# Fitting a nanobody to a strand of an AP-2-alpha-like protein

An exposed strand flanked by both greasy and basic side chains poses a mixed chemical problem. A binder must satisfy backbone hydrogen bonds, cover nonpolar surface and accommodate charge, all within a small area. Here the site belongs to transcription factor AP-2-alpha-like from Cypriniformes, and the binder is a 120-residue nanobody. All structures and effects on binding described here are inferred by computation, not observed in experiments.

Target sequence: MTFPKLPVRGFLVESVLKVSDFHQAKRYLVTSEELQRRCSPPESYSANTVVAYLRKAKGQKRKIAERLAELDVMPSTRTKLTSQCSKLCEDECSDLADDIMYLAAKTIPQKRVAQALPEEGNVHAALARTEDCMKTLKAVENALEAHWETFNLATHGLGPAVIKGTISLIDSCLKEKMKALKTKNTDV

Starting nanobody: QVQLQESGGGLVQAGGSLRLSCAASGSISPNDVRGWYRQAPGKQRELVAAIDDEGVIDYANSVKGRFTISRDNAANTVYLQMNSLKPEDTAVYYCNVIVKEGNIFFYEYWGQGTQVTVSS

Co-folded model of the target and the binder:
Amino acid sequence: MTFPKLPVRGFLVESVLKVSDFHQAKRYLVTSEELQRRCSPPESYSANTVVAYLRKAKGQKRKIAERLAELDVMPSTRTKLTSQCSKLCEDECSDLADDIMYLAAKTIPQKRVAQALPEEGNVHAALARTEDCMKTLKAVENALEAHWETFNLATHGLGPAVIKGTISLIDSCLKEKMKALKTKNTDV
Amino acid sequence: QVQLQESGGGLVQAGGSLRLSCAASGSISPNDVRGWYRQAPGKQRELVAAIDDEGVIDYANSVKGRFTISRDNAANTVYLQMNSLKPEDTAVYYCNVIVKEGNIFFYEYWGQGTQVTVSS
């Protein structure tokens, strides 16, 4: 892995996604590189949108603008695209995606899901079909990854992370089906 | 400007111990957050342990009870004592320092990394 020659720099940002059982606000590190992404297409954040993104007070706008100039971050004159993702930094989006997948693993009974899948033909045909499905799923994931850069930028990483998590869940269910089929196959 | 130098990596048998050190030089403060991250081949870098200026420590679940982070502010050095090492601990270990400027800005510095290899 290659480290940057200059230190990573940026802003400390207090989380807006607070869990009521935790009284301390989590802080995130929003780098100059992240802000360059926000200030570039498709979102093209203005200076006012950057200040809101960093959750800083209006009175801090001049200080933030000076630091943005030092970081060589150039806000646009007019923000081109905003969404609910605009309220979350990239690391908040990453944490949210991780929690979604944690809850999916905890609450979705993957073995029961696999047992509910239809069976067609003999065990050997079902094994081959399930294995082909897993291969196609991986191919679809790879193809999606090659084409989702704008989607990734616009969703601050949340969109691709959720899609990858969903594919991983599907893959796990297919693996459970393979296990069940292999048990039947040993009886043959 | 901060410079970080890791040492103490190497090859060790499963169940063994290693102690990593990270000496910092330059414009650094005892108020800085210090940490260790690791990256195994084909995996994303993950936090291993961090210690803040108040001595609050955070560990990854996979290393709790086996690894201990500590700091010596007079020597500008942070340590990672790694006990009961497992093959899955094999990774490049990186020292990290977060230098805060007030409550608004940060600078994050990384070391070059030190290889830890745990054989079975």

Residues are numbered sequentially along each chain, without an antibody numbering scheme. In the starting model, the binder's CDR3 runs alongside the target strand from V8 to L12, while its framework meets target M1 and F3. Each variant is made from, and compared with, the best design so far, called the template.

## The CDR3 loop and its neighbours

The first swap is I104D. Binder I104 rests against target F11 and makes a backbone hydrogen bond with L12. Predicted affinity increases, and the variant becomes the template. The aspartate keeps the backbone bond, forms salt bridges with target K56 and K63, and hydrogen bonds to Q60. A carboxylate probably suits this position because it can pair with lysines that isoleucine leaves unmatched.

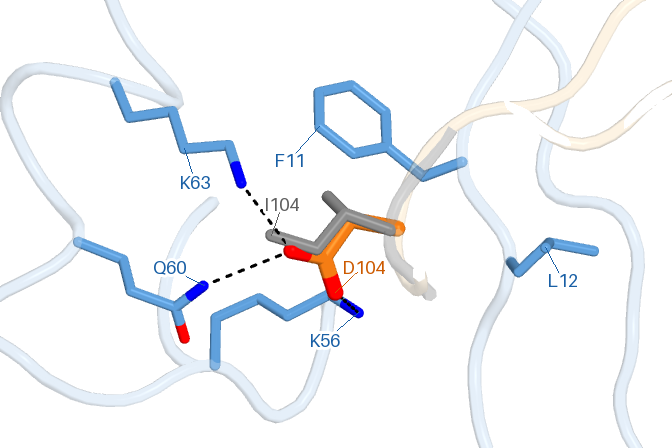
I104D beside target F11, L12, K56, Q60 and K63, with the old side chain in gray, the new one in orange and target residues in blue. The close-ups each come from a single predicted structure, whose polar contacts are dashed; the text counts only contacts that most of the models share.

D52Y/F105I changes CDR2 and CDR3 together. Binder D52 has no lasting contact with the target, whereas F105 lies against target F11 and R67. Predicted affinity is essentially unchanged, so the template stays. The binder shifts: Y52 meets target K26 and R27, I105 meets R67, E70 and L71, and binder D53 and D58 form salt bridges with target R27 and K26, respectively. These gains appear to be offset by losses, including the bridge from binder E101 to target R67 and the backbone bond from D104 to target L12.

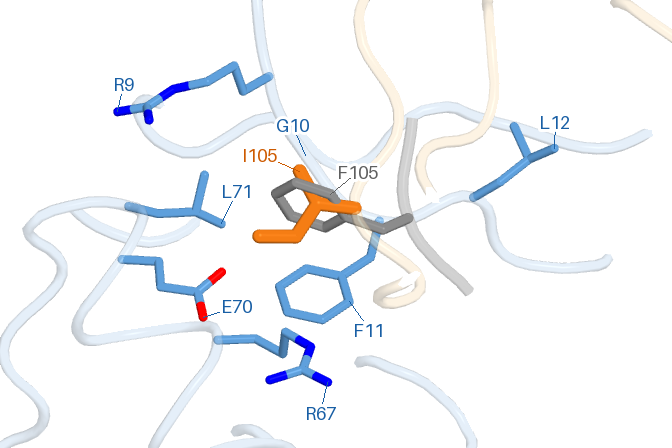
F105I with target R9 to L12, R67, E70 and L71.

## CDR3 along the target strand

Y109Q replaces a binder tyrosine that lies against target P7. Predicted affinity decreases sharply, and the variant is set aside. The model gives no reliable binding arrangement, so new contacts cannot be assigned. Aromatic faces stack well on proline rings, and a flexible amide is probably a poor substitute.

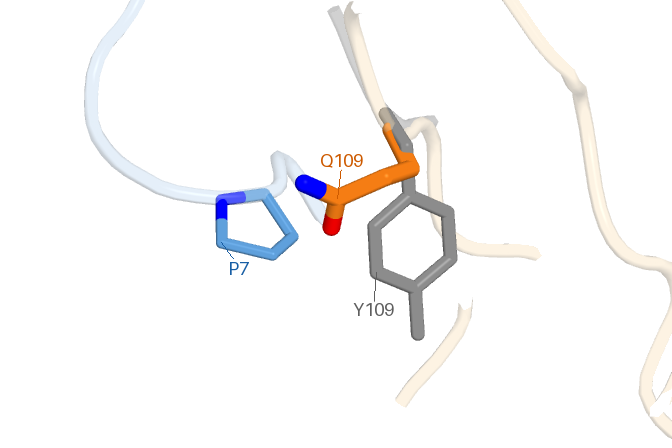
Y109Q beside target P7.

F105I/Y107P alters binder F105, which touches target F11 and R67, and Y107, which in this template touches target P7 and R9. The result is a large decrease in predicted affinity, with no dependable model of the complex. Proline lacks a backbone NH and fits poorly in a paired strand, making it the likelier cause. F105I was tolerated alongside D52Y, although it may contribute here.

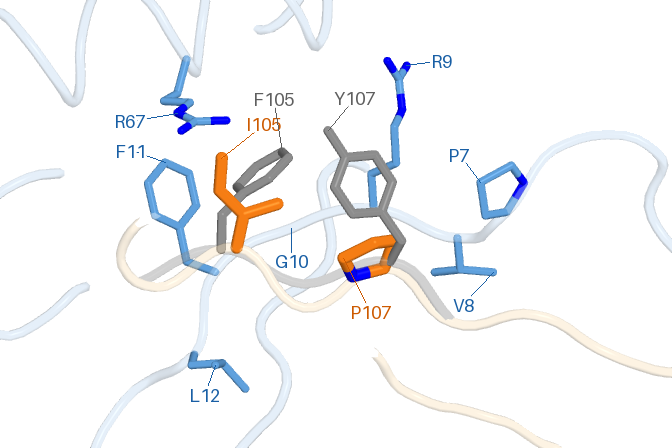
F105I/Y107P laid onto the template's pose, near target P7 to L12 and R67.

Y109R offers a long, positive side chain in place of the binder ring on target P7. Predicted affinity again decreases steeply, and the binder cannot be placed with confidence. Since glutamine and arginine both fare badly, their shared lack of an aromatic ring is a simpler explanation than charge.

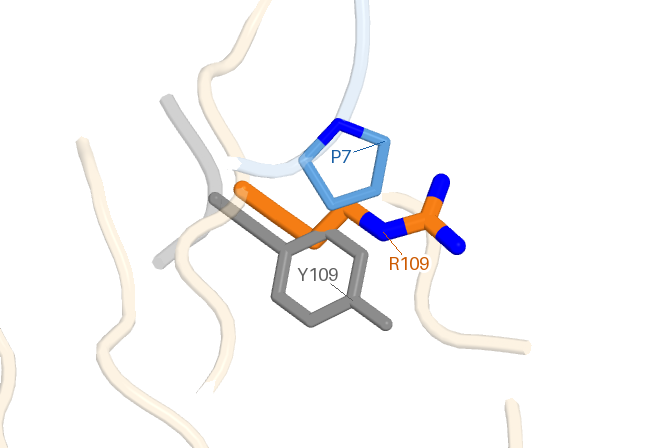
Y109R beside target P7.

F106P/E108D changes the middle of the paired segment. Binder F106 contacts target V8 through L12 and L29 through T31, and its backbone bonds to G10. Binder E108 makes a backbone bond with target V8. Predicted affinity decreases greatly, and no trustworthy arrangement emerges. Proline would be expected to disrupt both pairing and packing, but aspartate also favors strands less than glutamate does, and the effects cannot be separated.

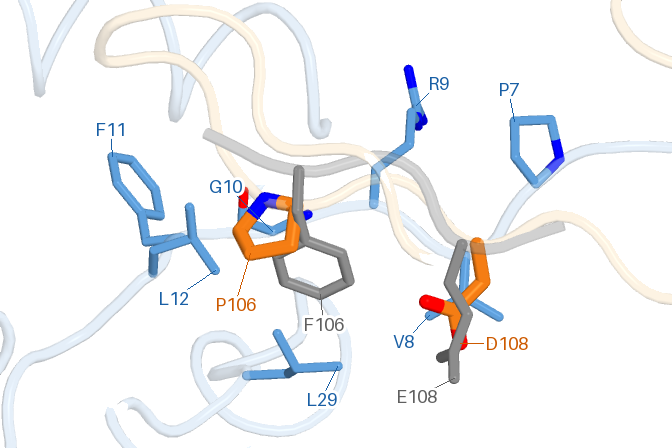
F106P/E108D laid onto the template's pose, near target P7 to L12 and L29.

F106V changes only the binder phenylalanine, with its broad contact around target G10, L12 and L29. This too brings a large decrease in predicted affinity and leaves the complex uncertain. Valine is hydrophobic and favors strands, so those properties alone seem insufficient. Target G10 has no side chain, and a large ring probably fills the space above it in a way that valine cannot.

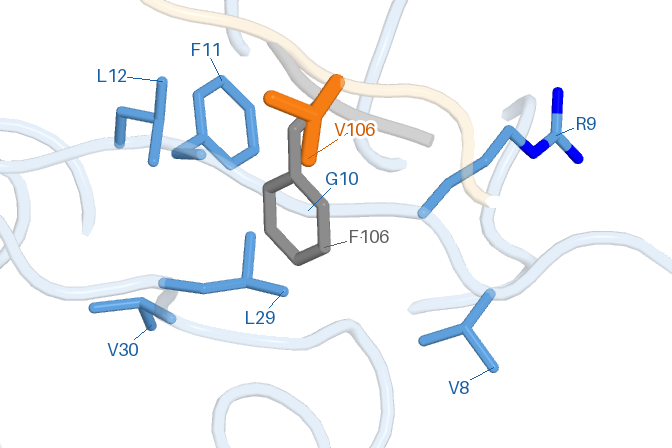
F106V with target V8 to L12, L29 and V30.

Y107H puts a smaller ring where the binder tyrosine touches target P7 and R9. Predicted affinity decreases, and the template is retained. Histidine keeps the contact with R9 but not P7, and binder F106 loses touch with target V8. A new salt bridge from binder D53 to target R27 does not make up the difference. Histidine may support the paired strand less well than tyrosine.

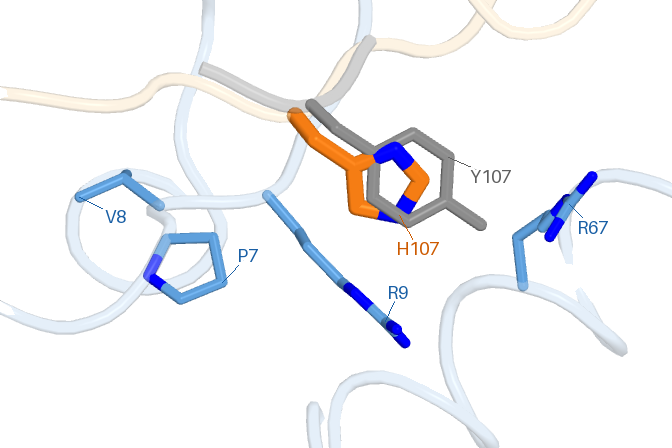
Y107H with target P7, V8, R9 and R67.

G102E/Y107T replaces that same tyrosine on target P7 and R9, together with a binder glycine that has no steady target contact. Predicted affinity increases, and both swaps enter the template. T107 touches only target R9, while E102 just grazes R67. Binder R45 and Y94 gain contact with target F3, and N103 with target K63, although D104 loses its bridge to K63. Threonine favors strands and glutamate complements the basic surroundings, so either could be responsible.

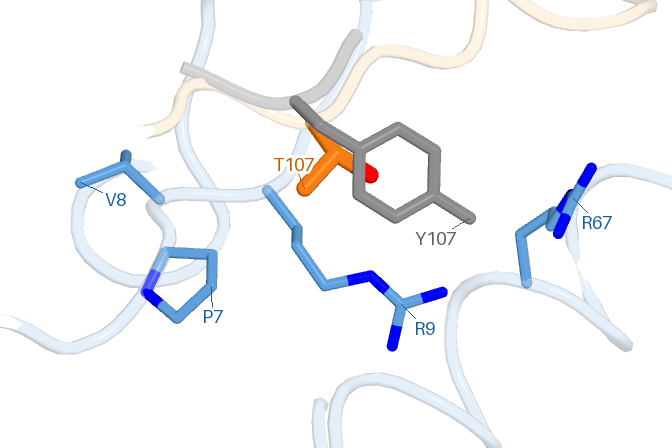
Y107T with target P7, V8, R9 and R67.

## The tip of CDR3 and its flanking strand

N103D/Y109F changes binder N103, next to target K63, and Y109, on target P7. Predicted affinity holds about level, and neither swap is carried forward. Both new residues keep those contacts, while binder D104 packs less closely on target K56. D103 forms no salt bridge, so its charge apparently adds little. The result also suggests that position 109 can do without its hydroxyl if the ring remains.

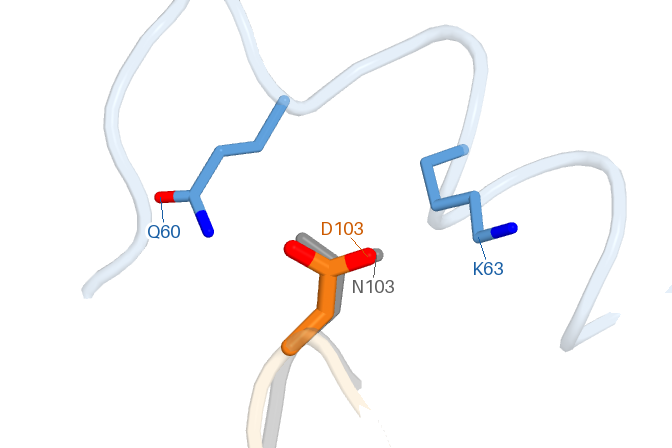
N103D near target Q60 and K63.

T107Q lengthens the binder side chain lying against target R9. A large decrease in predicted affinity follows, with no well-defined complex to inspect. Tyrosine and threonine both favor strands more than glutamine, histidine or proline do. Backbone preference could therefore explain the pattern at this position better than size does.

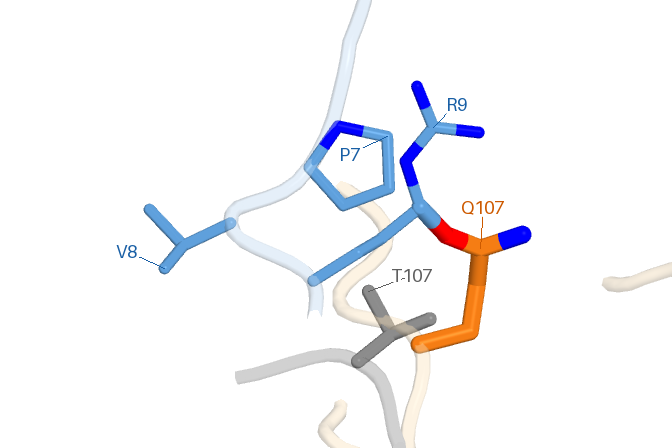
T107Q with target P7, V8 and R9.

E102V/F105S replaces binder E102, which only brushes target R67, and F105, which now spans target R9, G10, F11, R67 and L71. Predicted affinity decreases sharply, and the binder's placement becomes unreliable. Serine probably cannot cover the surface between the target's strand and helix as phenylalanine or isoleucine can. Removing a negative charge may add to the loss.

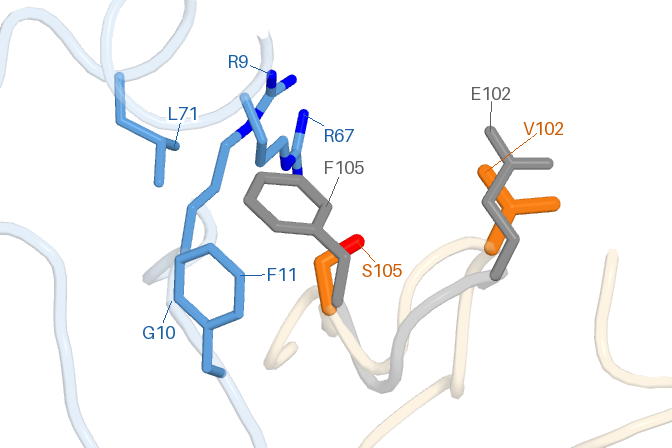
F105S/E102V with target R9, G10, F11, R67 and L71.

D104S/Y109F changes the binder aspartate that pairs with target K56 and bonds to the L12 backbone, along with the tyrosine on target P7. Here predicted affinity decreases, leaving the template in place. S104 keeps the backbone bond but offers K56 only a hydrogen bond, and F109 still touches P7. Because Y109F was part of a neutral variant earlier, the lost salt bridge is the more plausible cause.

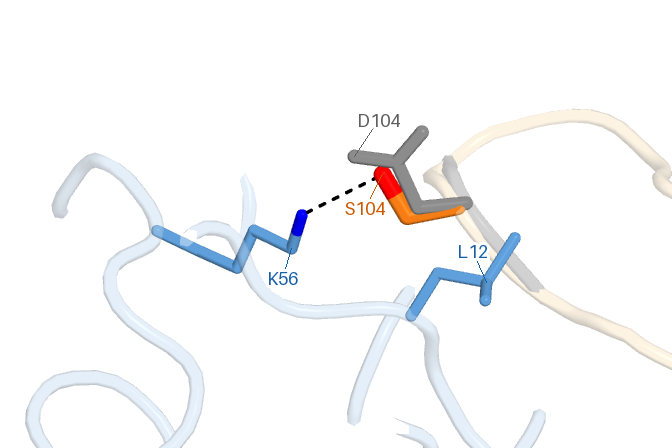
D104S with target L12 and K56.

D104V puts a nonpolar side chain at the same binder position, where aspartate touches target L12 and K56. The decrease in predicted affinity is large. The backbone bond to L12 survives, but the packing and salt bridge disappear, and binder N103 leaves target K63. Together, the isoleucine, serine and valine results suggest a preference for negative charge, with a neutral hydrogen bond as a partial substitute.

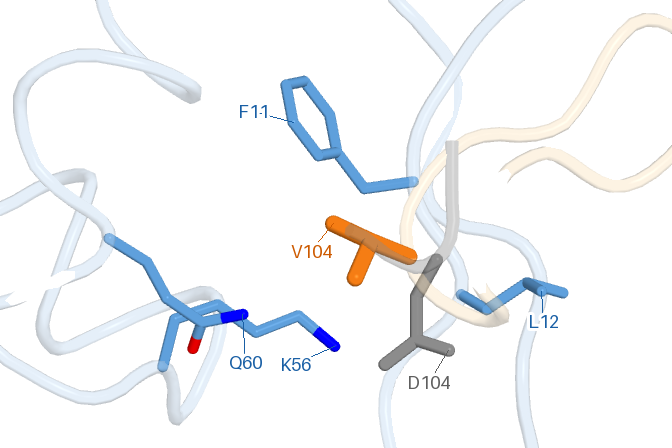
D104V with target F11, L12, K56 and Q60.

## Around target L12, R27 and L29

V33I adds a methylene group to a binder CDR1 residue that makes no persistent contact with the target. Predicted affinity increases, and this variant becomes the template. I33 makes only a glancing contact with target R27, which hardly explains the gain. Better packing within the binder is possible but unproven.

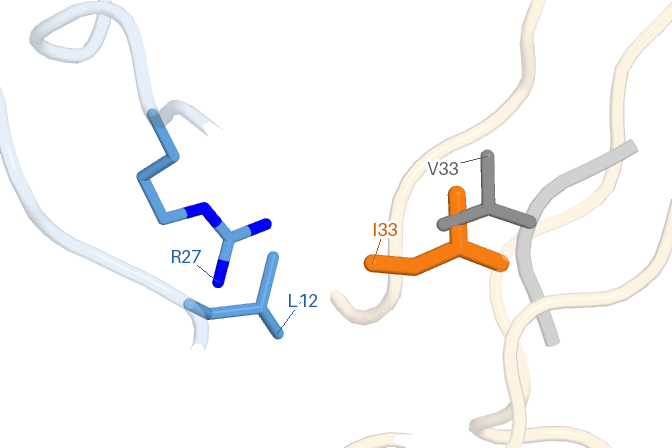
V33I near target L12 and R27.

F106M substitutes a flexible hydrophobic chain for the binder ring that covers target V8 through L12 and L29. Predicted affinity decreases greatly, so phenylalanine stays. Methionine keeps the backbone bond to G10 but packs only against L12 and L29. Binder E108 gains contact with target L29, while binder I98, K100 and Q39 lose theirs with target L29, L12 and M1, respectively. As with valine, hydrophobicity seems unable to replace a broad, rigid ring.

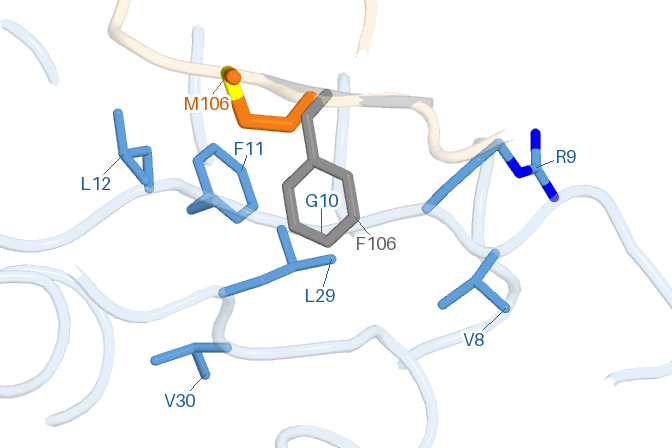
F106M with target V8 to L12, L29 and V30.

## The assembled interface

The best design carries V33I/G102E/I104D/Y107T. Its predicted affinity is far higher than that of the starting nanobody, and its interface is modelled with confidence.

Final nanobody: QVQLQESGGGLVQAGGSLRLSCAASGSISPNDIRGWYRQAPGKQRELVAAIDDEGVIDYANSVKGRFTISRDNAANTVYLQMNSLKPEDTAVYYCNVIVKEENDFFTEYWGQGTQVTVSS

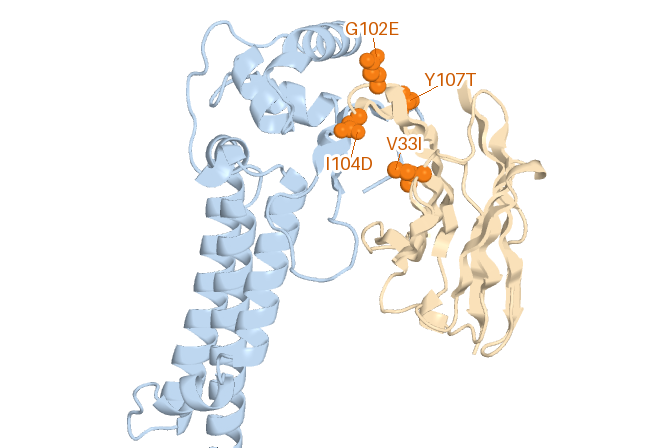
The final complex, with the target in pale blue, the binder in pale orange and side chains that differ from the start as orange spheres.

The predictions favor a CDR3 that pairs with the target strand, with binder residues 104, 106 and 108 bonding to the backbone of target L12, G10 and V8. Along this segment they favor phenylalanine at 106, a sizeable hydrophobic residue at 105, a strand-forming residue such as threonine at 107, and an aromatic ring at 109 against target P7.

Around that core, acidic groups suit the target's basic residues. Binder D104 with target K56 has the best support. The final model also pairs binder E101, E102 and D53 with target R67, K63 and R27, though these bridges are not tested in isolation. Isoleucine is favored at binder position 33, and framework residues Y37, Q39, R45, Y94 and W110 surround target F3.

The predictions argue against proline in the paired segment, loss of the ring at 106 or 109, glutamine or histidine at 107, and an uncharged side chain at 104.